Mutating a minibinder against a Desulfobotulus DUF3303 protein

Target, a DUF3303 domain-containing protein from Desulfobotulus (possibly one domain of it): MQNIEIIRICAFNEASREEAVIKAREVIETCHNGGEGVAIWTSTDQSTDMLILLKRKGDIPIKSYSMEGLQIADYFSRFGWISHSLWQDIAPMEEKTSG

Starting binder, 91 residues: SKVAVSKLYVLVPEDQEFTEEDKEELKEQYRDLVRRRKKLPEDVEIDVKIEVVSKEEYEEYAKEHPGNVMYVALPSGGKKFYVVPTDVSIN

This is the structural model for those sequences.
Amino acid sequence: MQNIEIIRICAFNEASREEAVIKAREVIETCHNGGEGVAIWTSTDQSTDMLILLKRKGDIPIKSYSMEGLQIADYFSRFGWISHSLWQDIAPMEEKTSG
Amino acid sequence: SKVAVSKLYVLVPEDQEFTEEDKEELKEQYRDLVRRRKKLPEDVEIDVKIEVVSKEEYEEYAKEHPGNVMYVALPSGGKKFYVVPTDVSIN
Repeated sequence: MQNIEIIRICAFNEASREEAVIKAREVIETCHNGGEGVAIWTSTDQSTDMLILLKRKGDIPIKSYSMEGLQIADYFSRFGWISHSLWQDIAPMEEKTSG
Repeated sequence: SKVAVSKLYVLVPEDQEFTEEDKEELKEQYRDLVRRRKKLPEDVEIDVKIEVVSKEEYEEYAKEHPGNVMYVALPSGGKKFYVVPTDVSIN
């Protein structure tokens, strides 16, 4: 079972999104594990929008934001509007465990 | 002519002032957000209604609209507000 946090940034303008992307890449470069578990997506139809996706550690309660996520969301609020949400992957039905 | 109307519920942190200048800046930023998100033409006027709410009201609205909860730091001074956008009505 996989859980992620999505930090959606609706930047004030295109320039703010460009700055946010640069900063988000810096965050990836400074994470332990070389940024594993962090993804940056930019919207193709909304030039001001982007996502930062955080893979959650298994020891964090499922309904709680991680400290990492809260710090990232707080920092990136300087670039625009922030929506911070928690998501759970619904495991594929054909995935089978022998046993 | 067409006017888009949207109410924005705003929670102001207790240690922070919400001046008329802050209110106007927040409205401007929210108009820009609405225009982009709804792809409204430039000739559609966007009327933003700010409603300052208590922490209890904010929590109730956020529970009712969990996907809509946002926050933002205003560009001019970095003041942070927690907000709940509402549906946009076009008349």

The site centered on the target's Trp81, Phe12 and Cys10, bordered by a loop carrying Gln46 and Thr48 and a helix carrying Asp74 and Ser77. The binder met it with its first helix and its third and fourth strands. All structures were modelled, and every statement about binding came from a computed assessment of the interface, not from measurement. Each mutant was built on and compared with the reference, meaning the best design up to that point.

Mutant 1. With valine in place of both Arg36 and Lys39, predicted affinity fell sharply. Binder Arg36, on the first helix, had hydrogen-bonded to the target's Thr48 and the backbone of Ala11 and Phe12, while Lys39 only grazed Asp45 and Gln46. Valine has no polar group for such bonds, but the mutant could not be placed reliably, and neither mutation could be blamed alone.

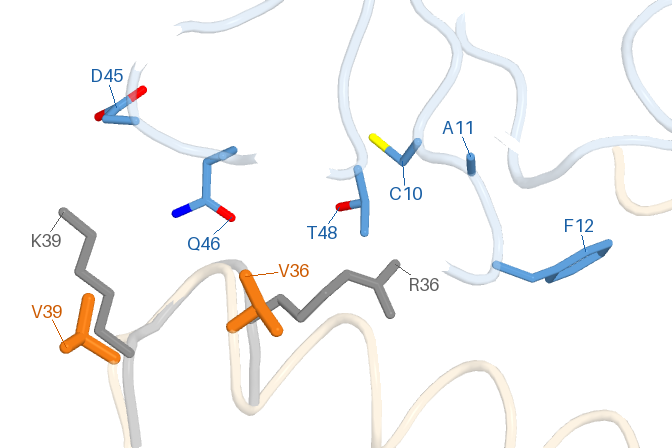
Valines at 36 and 39 overlaid on the earlier pose near target Ala11, Phe12, Gln46 and Thr48, with old side chains gray, new ones orange and target residues blue. Each close-up shows one of several predicted models, with close polar atoms joined by dashes; the text goes by what most predictions agree on, which may be fewer bonds.

Mutant 2. Aspartate in place of Leu33, with lysine in place of Arg36, gave a far poorer predicted binder. Leu33, also on the first helix, had rested against the target's Cys10 and Trp81. No dependable pose emerged. Burying a carboxylate there was probably costly, and lysine offers fewer hydrogen bond donors than arginine.

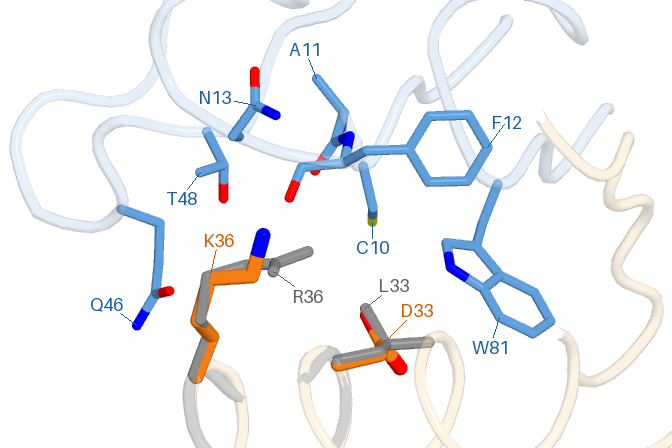
Asp33 and Lys36 overlaid on the earlier pose near target Cys10, Phe12, Thr48 and Trp81.

Mutant 3. Glutamate in place of Gln29, phenylalanine in place of Arg36 and isoleucine in place of Val83 were predicted to destabilize the complex severely. Binder Gln29 had lain against the target's Phe12 and Trp81, and Val83 against Trp81. The new pose was too uncertain to interpret, though added charge beside aromatic rings and the removal of arginine's donors were both plausible causes.

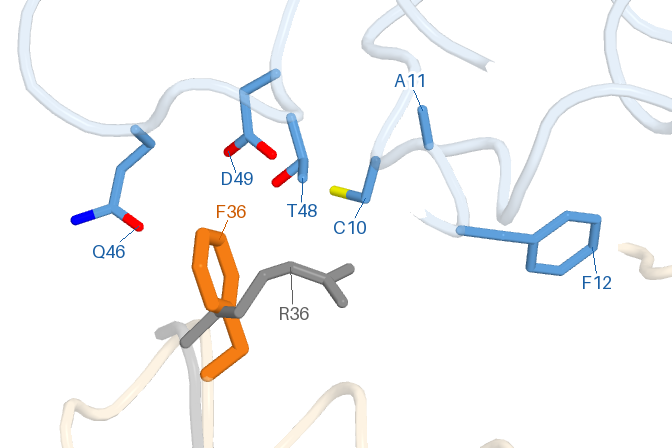
Phenylalanine in place of Arg36, with target Ala11, Phe12, Gln46 and Thr48.

Mutant 4. Histidine in place of Arg37 and glycine in place of Ala73 raised predicted affinity, and this became the reference. Binder Arg37 had sat near the target's Arg8, positive against positive. His37 instead touched Cys10 and Gln46 and hydrogen-bonded to Asp49. On the third strand, Gly73 kept the backbone bond to target Ser77, and neighboring Tyr71 gained a bond to Asp74 while losing contact with target Ala73. Relief of repulsion was a likely contributor, but the mutations were not tested separately.

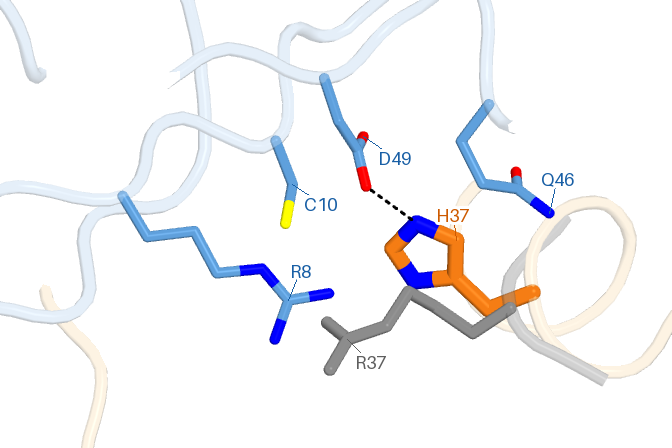
Histidine in place of Arg37, with target Arg8, Cys10, Gln46 and Asp49.

Mutant 5. Carrying isoleucine in place of Arg36 and leucine in place of Pro75, this mutant was expected to be a much weaker binder. Ile36 only brushed the target's Gln46 and Thr48, making none of arginine's hydrogen bonds. The binder's loop residue 75 and Val72 both lost contact with target Phe12, which may have added to the cost.

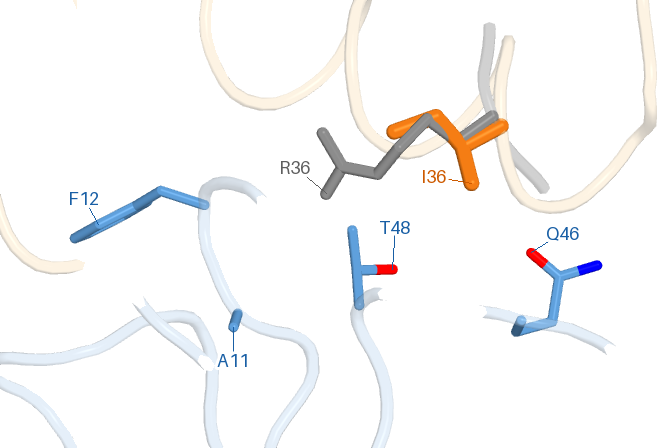
Isoleucine in place of Arg36, with target Ala11, Phe12, Gln46 and Thr48.

Mutant 6. Methionine in place of Leu26, histidine in place of Arg36 and leucine in place of Val72 made predicted affinity drop steeply. Met26 and Leu72 kept their predecessors' aromatic partners. The shorter His36 no longer bonded to the target's Ala11, Phe12 or Thr48, and binder Tyr71 lost its bond to Asp74. Retained contacts did not prove a good fit, so any of the three could have contributed.

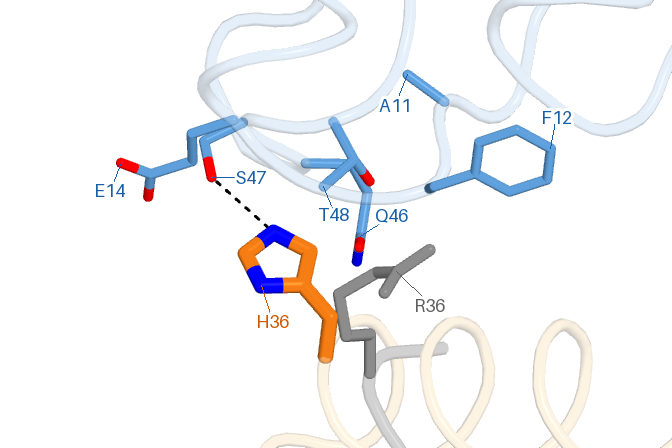
Histidine in place of Arg36, with target Ala11, Phe12, Ser47 and Thr48.

Mutant 7. Alanine in place of Leu33 produced a poorer predicted binder. Leucine had covered the target's Cys10 and Trp81, whereas alanine scarcely reached Trp81. As a lone mutation, it suggested that this spot needed enough hydrophobic bulk to fill the gap.

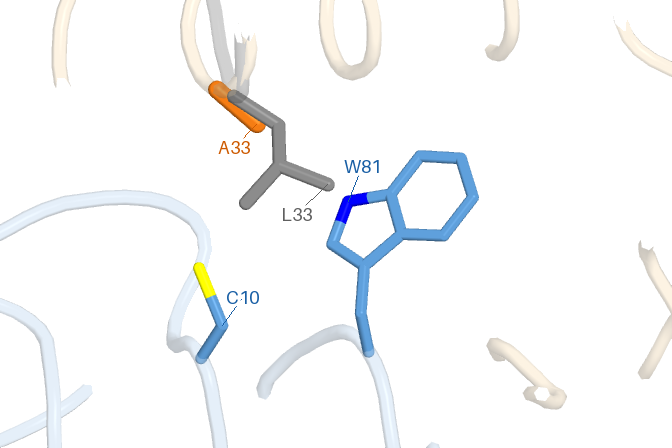
Alanine in place of Leu33, with target Cys10 and Trp81.

Mutant 8. With phenylalanine in place of Val72, the binder was predicted to bind far more weakly. Valine, on the third strand, had touched both Phe12 and Trp81 of the target, but the new ring touched only Trp81. Binder Gln29 and Met70 lost Trp81 and Arg36 lost its bond to Thr48, despite new contacts from residues 67, 69 and 70. The ring was apparently too large and shifted the interface.

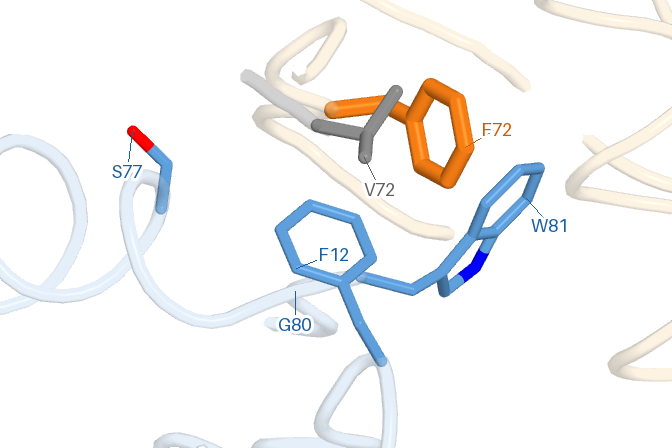
Phenylalanine in place of Val72, with target Phe12, Ser77, Gly80 and Trp81.

Mutant 9. Tryptophan in place of Met70 was predicted to destabilize the complex. It kept this strand position's contacts with target Trp81 and Ile82 and added Ser83, while binder Arg36 lost its bond to the Phe12 backbone. Other contacts were gained too, so the explanation was unclear; perhaps the rigid ring fitted less well than flexible methionine.

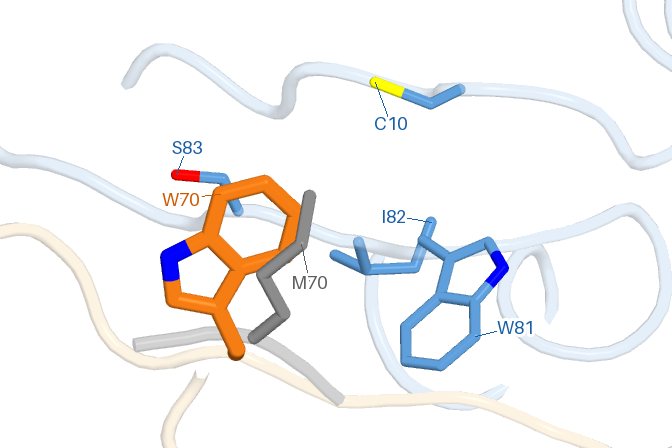
Tryptophan in place of Met70, with target Trp81, Ile82 and Ser83.

Mutant 10. Threonine in place of Val72 and proline in place of Gly73 yielded a much poorer predicted binder. The more polar Thr72 kept target Trp81 but lost Phe12. Pro73 touched Ser77 and Arg78, yet the backbone bond to Ser77 disappeared, consistent with proline's lack of an amide hydrogen. Either loss could have mattered.

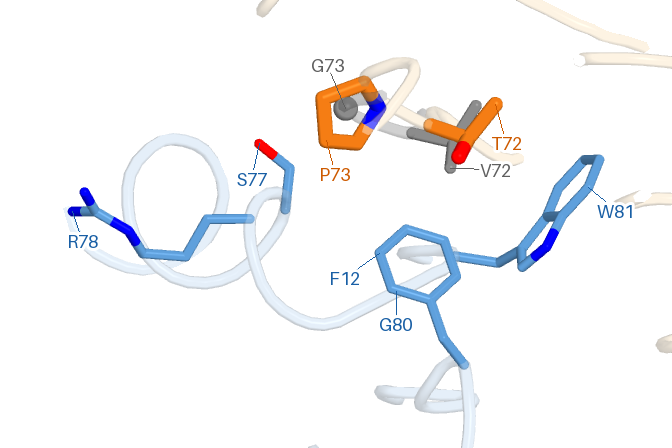
Thr72 and Pro73, with target Phe12, Ser77, Arg78 and Trp81.

Mutant 11. Predicted affinity fell with glutamate in place of Tyr30. This helix position still touched the target's Trp81, but binder Val72 lost Phe12. A charged side chain was presumably a poorer cover for the indole than an aromatic ring.

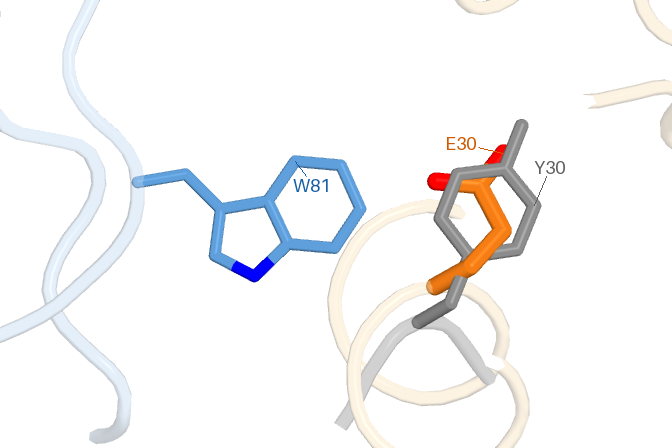
Glutamate in place of Tyr30, with target Trp81.

Mutant 12. Lysine in place of Arg36, proline in place of Asp47 and phenylalanine in place of Val72 were expected to make a far weaker binder. No trustworthy pose was found. Phe72 had already been very damaging alone and might have sufficed. Binder Asp47 had made no lasting target contact, though proline could have disturbed the second strand, where it sat.

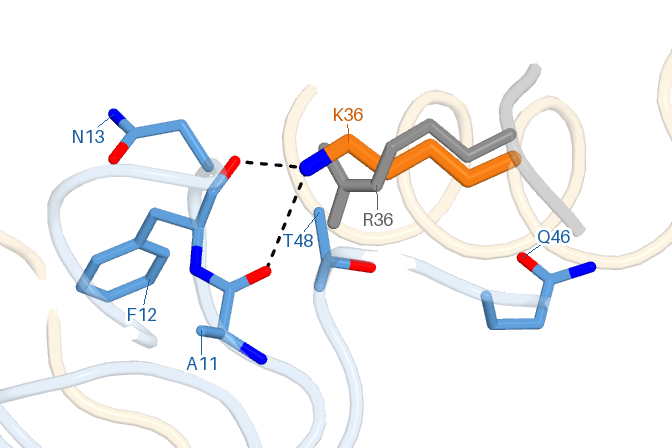
Lysine in place of Arg36, with target Ala11, Phe12, Gln46 and Thr48.

Mutant 13. With isoleucine in place of Gln29, the binder was predicted to bind more tightly, and it became the reference. Its partners remained the target's Phe12 and Trp81. The gain probably came from exchanging a polar amide for a hydrocarbon better suited to those rings.

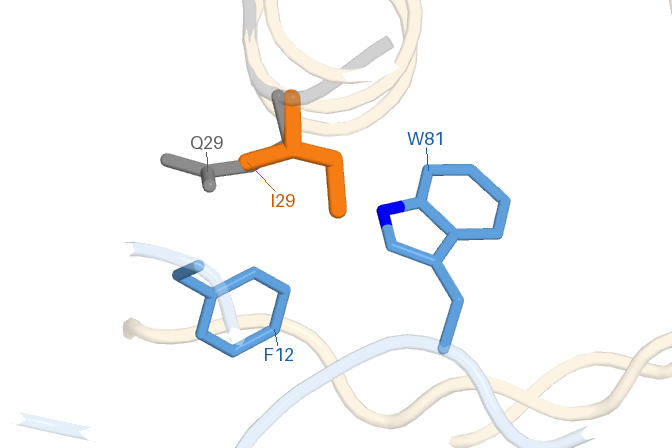
Isoleucine in place of Gln29, with target Phe12 and Trp81.

Mutant 14. Methionine in place of Tyr30 left predicted affinity about level, so the reference stayed. Met30 still lay against target Trp81, suggesting that a ring was not required. Elsewhere, the binder lost two bonds to Asp74 and gained contacts with the target's Tyr65, Ser83 and His84, which may have balanced out.

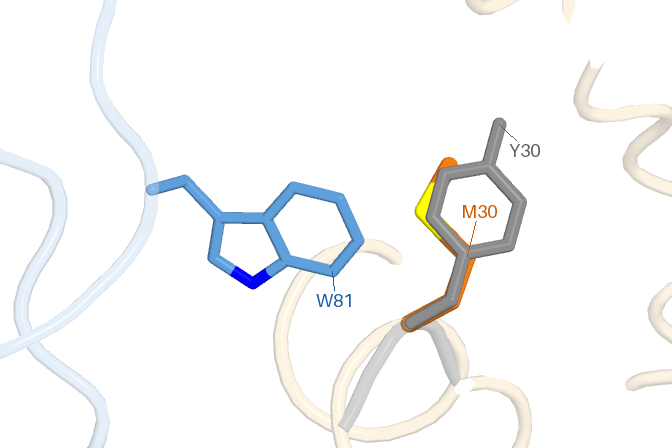
Methionine in place of Tyr30, with target Trp81.

Mutant 15. Serine in place of Arg36 made little difference to predicted affinity and was not kept. Arginine's bonds to target Ala11, Phe12 and Thr48 vanished, leaving a backbone bond to Gln46. Binder Lys39 gained a bond to the Asp45 backbone and His37 settled against Asp49, possibly compensating. This was the only isolated mutation at 36, and it showed that losing arginine could not by itself explain the earlier large falls.

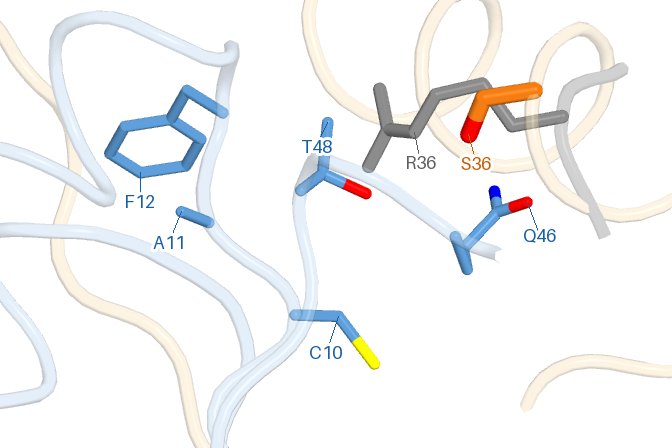
Serine in place of Arg36, with target Ala11, Phe12, Gln46 and Thr48.

Mutant 16. Leucine in place of Ile29, lysine in place of Asn68 and isoleucine in place of Val84 gave a better predicted binder, the new reference. Leu29 kept the target's Phe12 and Trp81, and binder Leu26 regained contact with Trp81. Neither Lys68, in a loop, nor Ile84, on the fourth strand, touched the target consistently. Improved helix packing was plausible, but no single mutation could take the credit.

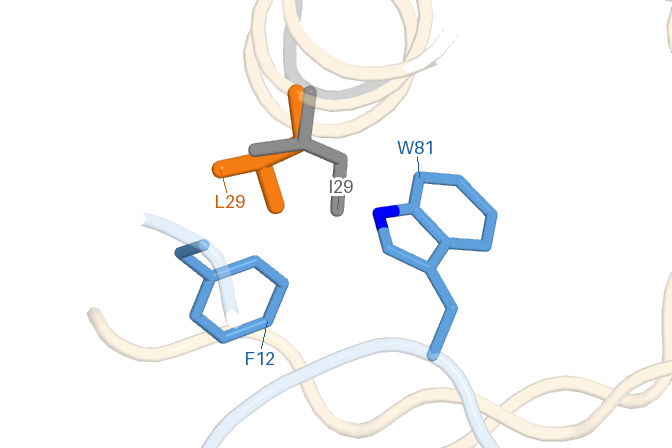
Leucine in place of Ile29, with target Phe12 and Trp81.

Mutant 17. Tryptophan in place of Tyr30 left predicted affinity essentially unchanged, and the reference stood. Trp30 touched target Trp81 as tyrosine had, while binder Tyr71 traded its Asp74 bond for contacts with target Ala73 and Ile82. The larger ring seemed to offer nothing extra.

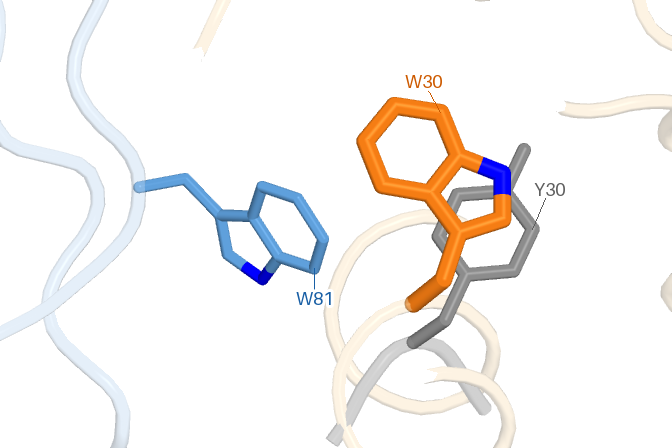
Tryptophan in place of Tyr30, with target Trp81.

The best design was mutant 16, a far better predicted binder than the start, with a confidently modelled interface. It carried forward Leu29, His37, Lys68, Gly73 and Ile84.

Final binder: SKVAVSKLYVLVPEDQEFTEEDKEELKELYRDLVRRHKKLPEDVEIDVKIEVVSKEEYEEYAKEHPGKVMYVGLPSGGKKFYVIPTDVSIN

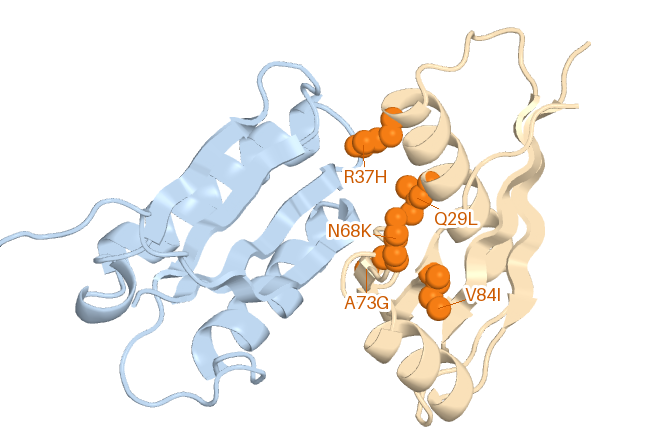
The final complex, with the target pale blue, the binder pale orange and side chains that differ from the start as orange spheres.

Overall, the predictions favored a close hydrophobic fit around the target's Trp81 and Phe12, supplied by binder positions 26, 29, 30, 33, 70, 72, 75 and 83. They preferred leucine or isoleucine at 29, leucine over alanine at 33, and a large uncharged residue at 30. Extra bulk was disfavored at 70 and especially at 72, where valine did best.

Around that core, the favored designs had backbone bonds from binder Tyr71 and Gly73 to target Ile82 and Ser77, a salt bridge from Lys80 to Asp74, and histidine at 37 bonding to Asp49. Position 36 accepted arginine or serine; other residues appeared there only in combinations that fared very poorly. The predictions argued against acidic residues beside Trp81 and, less certainly because other mutations came along, against proline at 73 and a positive charge facing the target's Arg8.